# A minibinder against a PARCEL domain protein

The binder covers a surface of loops near the N-terminus of the target sequence, which comes from a PARCEL domain protein of Mycoplasma leachii. Aromatic and aliphatic side chains lie there among polar residues and accessible backbone groups. All structures and binding outcomes described here are computed, not measured.

Target: MAGLFAGAENFNQSLNSWNVSKVAQMSYMFHEAKKFNQHLDKWNVSSVIDMESMFLGAESFNGKIDNWNVQNVNRLGEMFLSAVKFSQNLSKWKIKENVFKNSSNIFDKTYGYKKEVSEAWERNK

Starting binder, 87 residues: MSVQERVFRKFLKAIEKKAKEADPKDREAFEEVARRVRKSLENGDAQNAMLVATEILIDAEAKGLEEVAREVRKLLREAVEEVNAAQ

A model of the two together, with the target as the first chain:
Amino acid sequence: MAGLFAGAENFNQSLNSWNVSKVAQMSYMFHEAKKFNQHLDKWNVSSVIDMESMFLGAESFNGKIDNWNVQNVNRLGEMFLSAVKFSQNLSKWKIKENVFKNSSNIFDKTYGYKKEVSEAWERNK
Amino acid sequence: MSVQERVFRKFLKAIEKKAKEADPKDREAFEEVARRVRKSLENGDAQNAMLVATEILIDAEAKGLEEVAREVRKLLREAVEEVNAAQ
């Protein structure tokens, strides 16, 4: 599902009922989807390996994703870059050690980012 | 027939029309979308139809097939919106 809503600046419909359990690719899915702000807490993302830039520039997004199982994700770079309203607490996400070290700018320019999230990821190895 | 199956059969017909109208360089890509979506629908798996169409969209972007990528993305977004409107 990589890039499916990239640049969809006015899209804001719920996708929470969609079965994504077989999806491996979500990179750029909501890149610059500036009005998208829907909960995604029913998504089973345990098969996803790439979330790079998934919410890059998604300026309105603050949907619930704290319950996602991201243990298989290999790319997180820029996932929330410029997602200015995003403030969900992701401290319980279990991130592979090398993925966090190799992923840059995950929360840059995100208003609600708390440093304690990335510190928890360092501790929860 | 589920809402998702009905919507993706409509998507399939739209893709088949695009394949008939396409320049030769783009036709094979549209036909591959149609073939994989049709196979998914024949298997009773409308959710897989969305997945395989998205995979081909990614491949079309990587190959610089801008018209294919644009049209498939547009039709996929319309399909998602139509499924949502029916639920």

The binder approaches mainly through helices 3 and 4, with a contribution from helix 1. Each mutant is made from, and compared with, the best design so far, called the reference.

## 1. A62K

A62K is predicted to be affinity-neutral. Neither alanine nor lysine at this helix 3 position keeps a contact with the target, which probably explains why the added charge matters little. The starting design remains the reference.

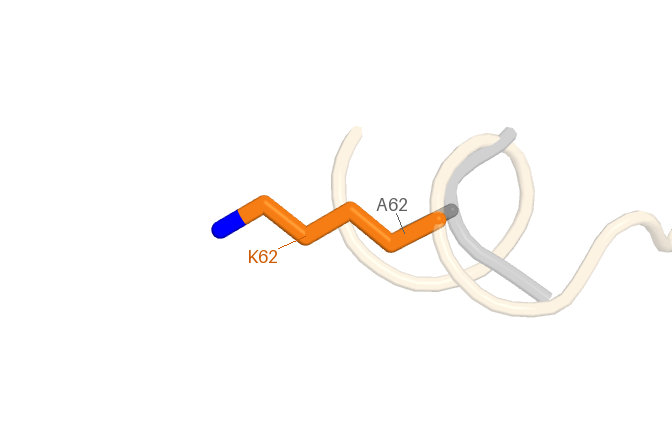
A62K, with the old side chain gray and the new one orange; target residues, blue in other close-ups, are too distant to be drawn. These views use one predicted model apiece and draw its polar contacts as dashes; the text counts only contacts that most of the models share.

## 2. L57M and I58A

Together, L57M and I58A are predicted to benefit binding. On helix 3, Ala58 gives up the isoleucine's contact with target Ala2, while Met57 grazes target Ala2, Gly3 and Leu4, where leucine had no lasting contact. Redistributing bulk may seat the helix better, but neither mutation can be credited alone. Both are carried forward.

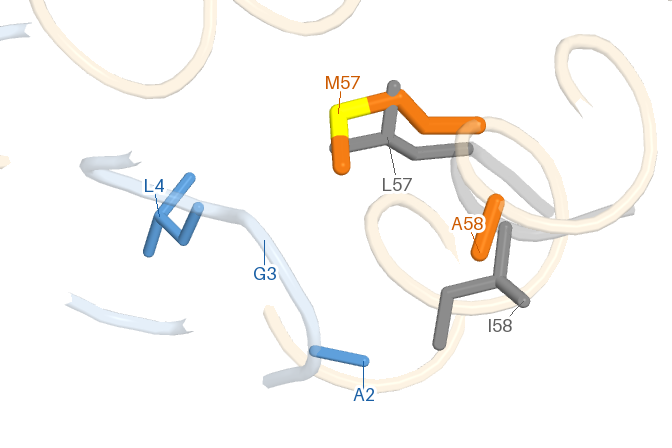
L57M and I58A beside target Ala2, Gly3 and Leu4.

## 3. N84Q

With N84Q, binding is expected to decrease. Asn84 on helix 4 hydrogen-bonds to target Gln13, Trp18 and the backbone of Ser14; glutamine keeps only the Ser14 bond. Its extra methylene probably carries the amide out of register with the other partners. Asn84 stays.

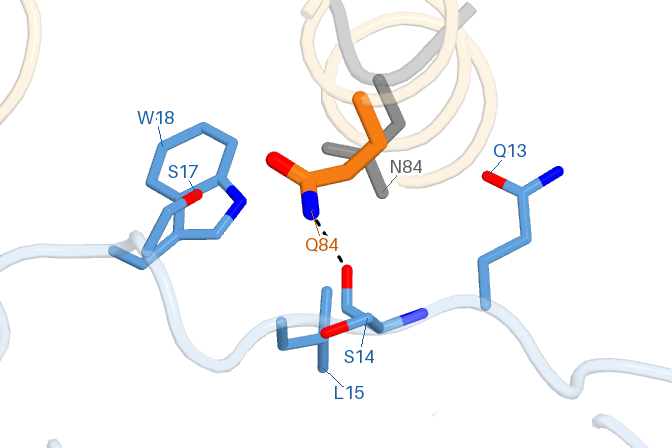
N84Q among target Gln13, Ser14, Leu15, Ser17 and Trp18.

## 4. Q4K

The prediction for Q4K is essentially unchanged affinity. Gln4 on helix 1 has no persistent partner on the target, whereas lysine lies against target Trp18. That contact apparently adds little by itself, and the mutant is set aside.

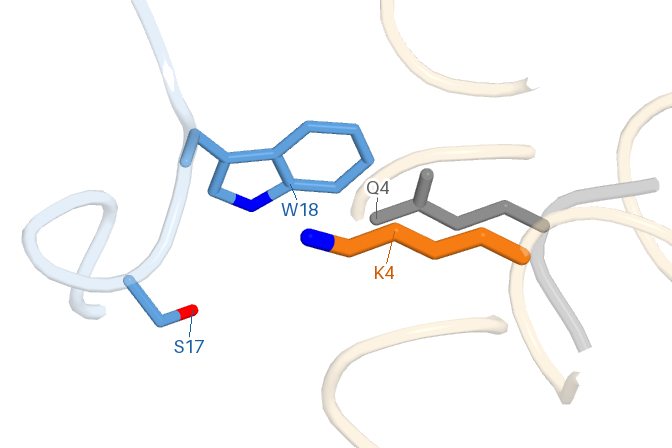
Q4K near target Ser17 and Trp18.

## 5. Q4K and E61F

Applied together, Q4K and E61F are predicted to help binding. Binder Lys4 again meets target Trp18, while position 61 on helix 3 has no stable target contact before or after. Binder Arg73 and Arg77 now rest against target Leu4, and Arg73 loses its hydrogen bond to the target's Gly3 backbone.

Since Q4K alone is neutral, the gain appears to need Phe61, perhaps acting indirectly or jointly with the lysine. Both mutations enter the reference.

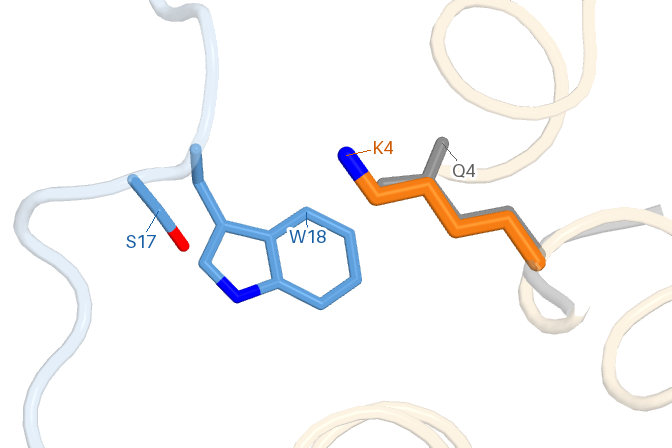
The Q4K mutation of this pair, with target Ser17 and Trp18.

## 6. F8T and E81N

Once F8T and E81N are introduced, binding is expected to fall sharply. Thr8 on helix 1 loses the phenylalanine's packing against target Trp18, and Asn81 on helix 4 replaces packing against target Gln13 with a hydrogen bond. Elsewhere, contacts with target Met1 and Leu4 are lost, while polar links to target Lys22 and Ser17 appear. Lost aromatic packing is a plausible cause, though the pair does not isolate it. Neither is kept.

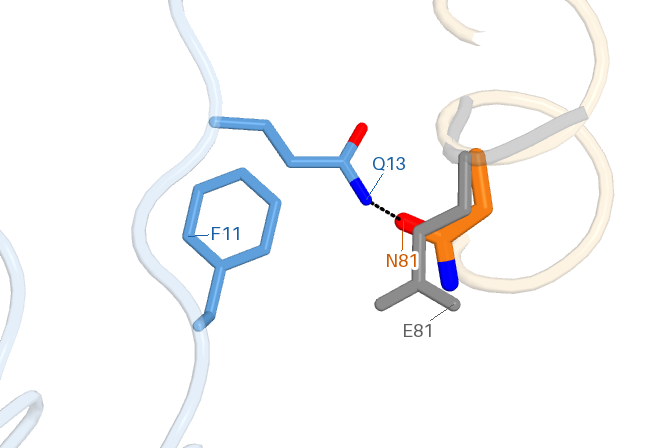
E81N beside target Phe11 and Gln13.

## 7. Q47N

Q47N is modelled as strongly affinity-enhancing. The shorter amide on helix 3 lets go of target Trp18 but still lies against target Asn19 and bonds to its backbone. Binder Lys4 gains a hydrogen bond to the target's Ser17 backbone, and binder Thr54 and Val80 reach target Leu4 and Phe11, respectively. Although binder Asn84 loses its bond to Trp18, the shorter side chain seems to improve the overall fit. This becomes the reference.

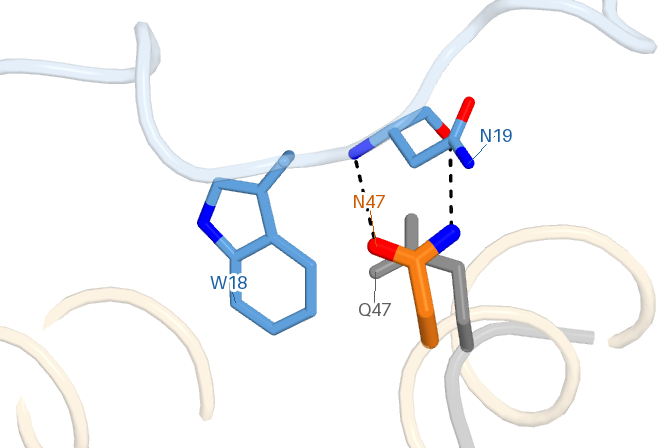
Q47N beside target Trp18 and Asn19.

## 8. T54I and R77T

In combination, T54I and R77T are predicted to be very detrimental. Binder Arg77 hydrogen-bonds to the target backbone at Leu4 and Ala6 and leans on Phe5; threonine instead touches target Phe11. Binder residue 54 leaves target Met1 and Leu4 for Met29, and the whole binder shifts. Losing the arginine's backbone anchor could explain this, but so could the bulkier isoleucine. The reference stands.

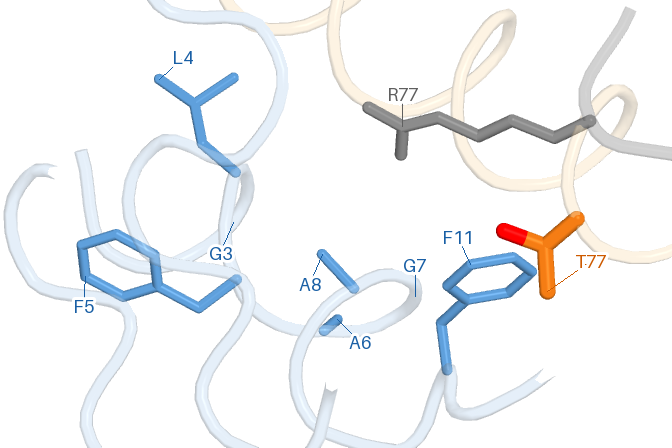
R77T with the target's Gly3 to Ala8 stretch and Phe11.

## 9. R73K

With R73K, expected binding drops below the reference. Arg73 on helix 4 rests against target Leu4, whereas lysine only brushes target Gly3, Leu4 and Ala6. Binder Thr54 also loses Leu4. Charge is conserved, so arginine's reach and flat guanidinium group probably matter here. Arg73 is retained.

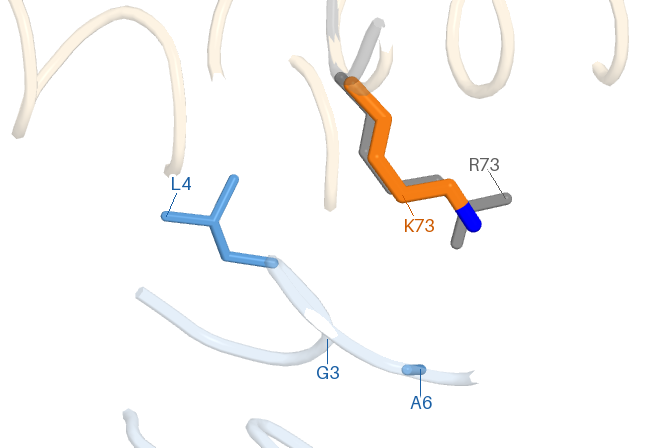
R73K near target Gly3, Leu4 and Ala6.

## 10. M57E and R77D

M57E with R77D is computed to be strongly affinity-reducing. In the reference, binder Met57 covers target Leu4 and binder Arg77 grips the adjoining backbone. The mutant cannot be placed reliably, so its contacts are unknown. Carboxylates would probably suit neither the nonpolar surface nor backbone carbonyls, but their effects cannot be separated. Both are dropped.

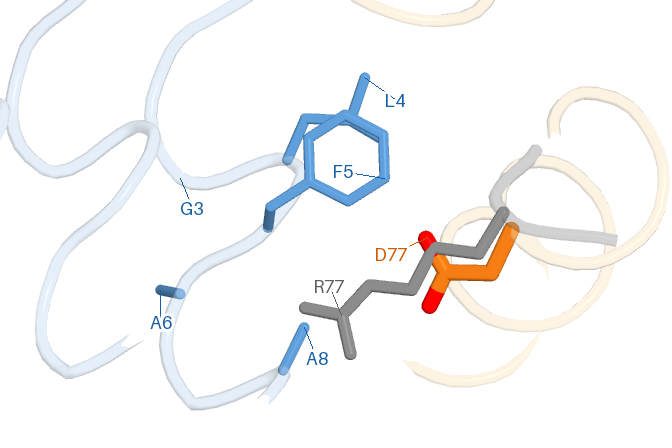
R77D laid onto the reference pose, with target Gly3, Leu4, Phe5, Ala6 and Ala8.

## 11. N47E

In this binder, N47E is predicted to harm binding greatly. Glutamate preserves the packing and backbone hydrogen bond at target Asn19, so local contacts do not explain the loss. Farther away, binder Lys4, Leu51 and Val80 lose target Ser17, Met1 and Phe11, respectively. Extra length or charge may unsettle the wider fit. Asn47 stays.

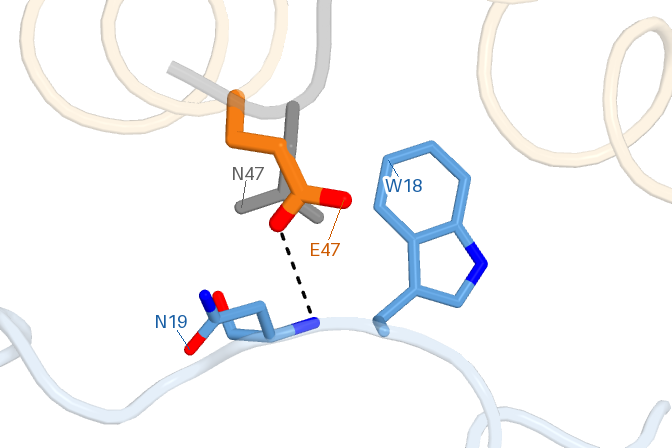
N47E beside target Trp18 and Asn19.

## 12. V80R

Once V80R is made, binding is expected to decrease steeply. Val80 on helix 4 sits against target Phe5 and Phe11; with arginine, no trustworthy arrangement of the complex emerges. A long, charged side chain is probably hard to bury in this hydrophobic patch. The reference is unchanged.

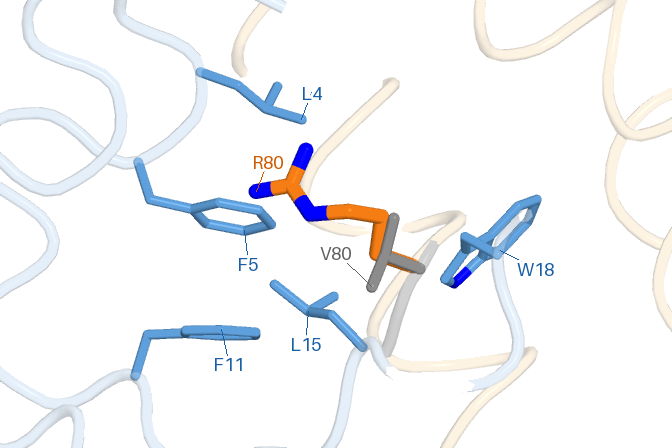
V80R laid onto the reference pose, among target Leu4, Phe5, Phe11, Leu15 and Trp18.

## 13. V80I

V80I is predicted to enhance affinity. Isoleucine keeps target Phe5 and exchanges Phe11 for Trp18, while binder Glu81 picks up the Phe11 contact. The extra carbon plausibly fills the space between the aromatic rings better while keeping it nonpolar. Ile80 joins the reference.

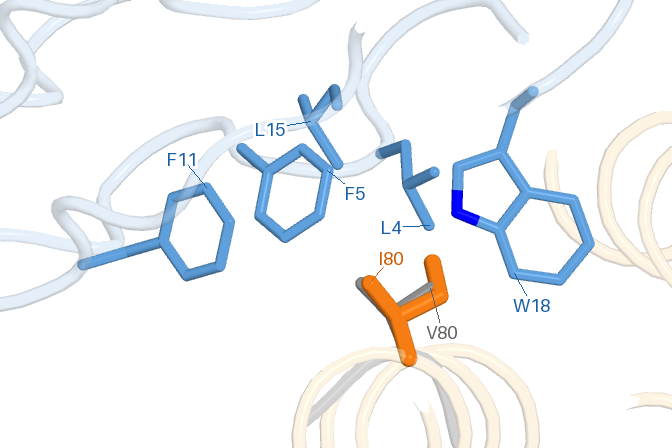
V80I among target Leu4, Phe5, Phe11, Leu15 and Trp18.

## 14. R73V and L76I

Applied to this reference, R73V and L76I are predicted to be highly detrimental. Both original helix 4 residues press against target Leu4, and the mutant has no dependable placement from which to read contacts. Beta-branched replacements may fit that leucine poorly or weaken the helix, though neither can be blamed individually. Both are discarded.

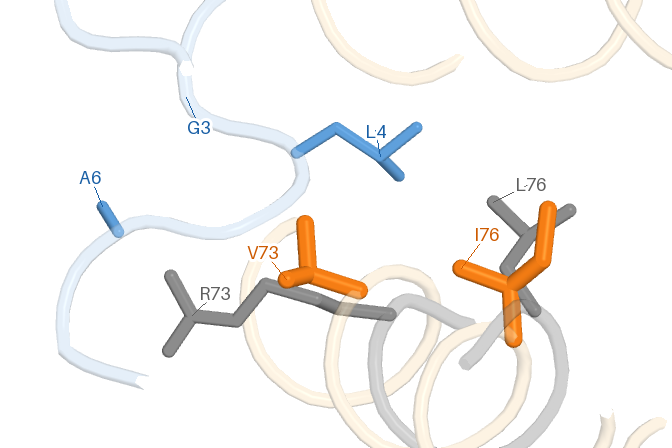
R73V and L76I with target Gly3, Leu4 and Ala6.

## 15. E81I

With E81I, binding is expected to stay level. Isoleucine lies against target Phe11 and Gln13 just as glutamate does, suggesting that this contact does not depend on charge. The reference keeps Glu81.

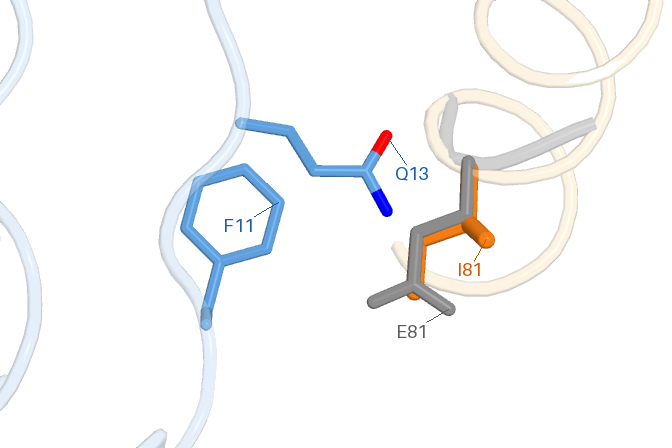
E81I beside target Phe11 and Gln13.

## 16. K4E and F8W

K4E with F8W is modelled as greatly reducing affinity. On helix 1, Glu4 loses the lysine's hydrogen bond to the target's Ser17 backbone and its contact with Trp18. Binder Trp8, although larger than phenylalanine, only skims target Trp18. Binder Met50 and Asn84 also lose packing against target Met1 and Gln13, respectively. Either mutation could be responsible, and neither is kept.

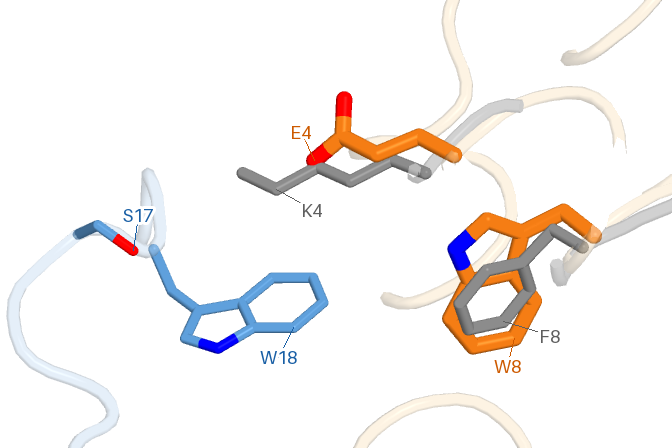
K4E and F8W near target Ser17 and Trp18.

## 17. E81M

E81M is predicted to be neutral for binding. Methionine retains glutamate's contacts with target Phe11 and Gln13, so a flexible hydrophobic chain seems to offer no more than a branched one. The reference stands.

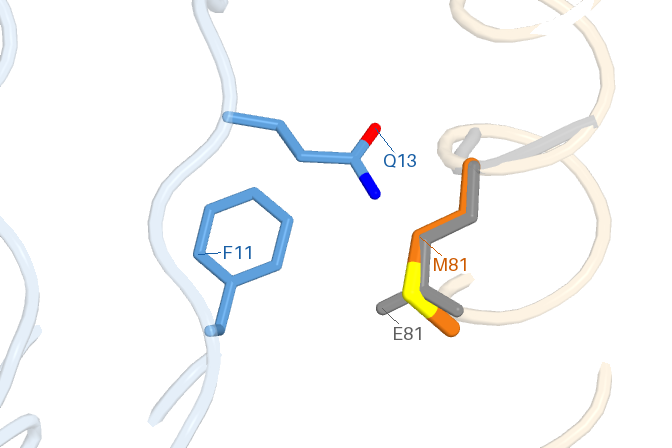
E81M beside target Phe11 and Gln13.

## 18. E81T

After E81T, expected binding remains about that of the reference. Threonine loses target Phe11 but stays against target Gln13 and adds a hydrogen bond to it. These changes may offset each other, or both may be minor. The mutation is not adopted.

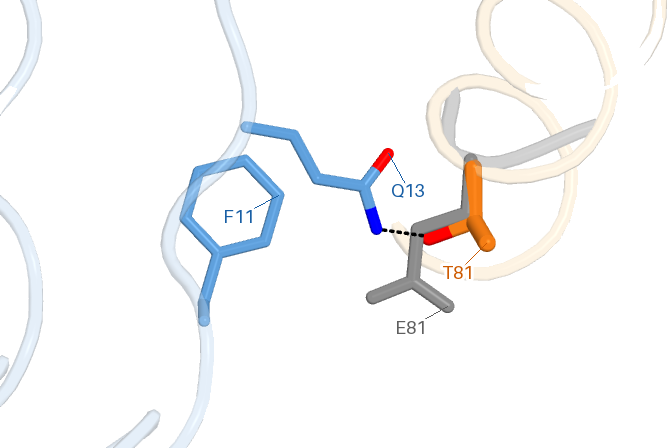
E81T beside target Phe11 and Gln13.

## 19. N47Q

N47Q is computed to be strongly affinity-reducing. Glutamine keeps target Asn19 and regains Trp18, and binder Asn84 recovers its hydrogen bond to that tryptophan. However, binder Lys4 loses its bond to target Ser17, and binder Leu51 and Asn84 lose packing against target Val23 and Gln13, respectively. Neutral glutamine and charged glutamate both fare poorly, which points to length as the problem. Asn47 remains.

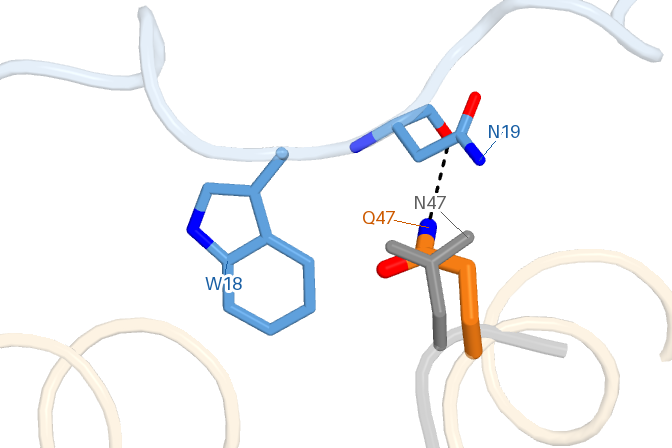
N47Q beside target Trp18 and Asn19.

## The final design

The best design is mutant 13, carrying Q4K, Q47N, L57M, I58A, E61F and V80I. It is predicted to bind far better than the start, with a confidently modelled interface.

Final binder: MSVKERVFRKFLKAIEKKAKEADPKDREAFEEVARRVRKSLENGDANNAMLVATEIMADAFAKGLEEVAREVRKLLREAIEEVNAAQ

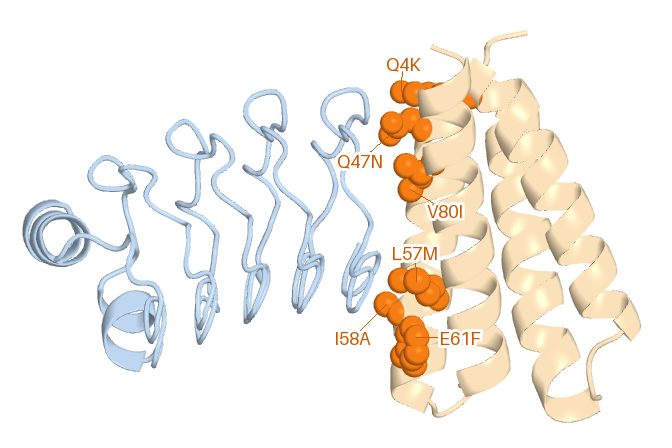
The final complex, with the target pale blue, the binder pale orange and side chains that differ from the start as orange spheres.

## What this target wants from a binder

The predictions favor close, largely nonpolar packing around the target's Met1, Leu4, Phe5 and Trp18. Binder Met50, Leu51 and Thr54 cover Met1, while binder Thr54, Met57, Arg73 and Leu76 surround Leu4. Binder Ile80 spans Phe5 and Trp18, and binder Lys4, Phe8, Met50 and Val83 also meet that tryptophan. Single mutations support isoleucine over valine at position 80, and arginine over lysine at 73.

They also favor polar side chains of suitable length to hydrogen-bond with the loop backbone. Asparagine beats glutamine at binder positions 47 and 84, facing target Asn19 and Ser14. Binder Arg77 bonds to target Leu4 and Ala6, and binder Lys4 to target Ser17, although the case for keeping them, like that for Phe8, rests on paired mutations. Binder position 81 tolerates varied chemistry.

The predictions argue against longer side chains at binder positions 47 and 84, arginine at 80, acids at 57 and 77 together, and combinations that strip packing from the target's Leu4 or Trp18.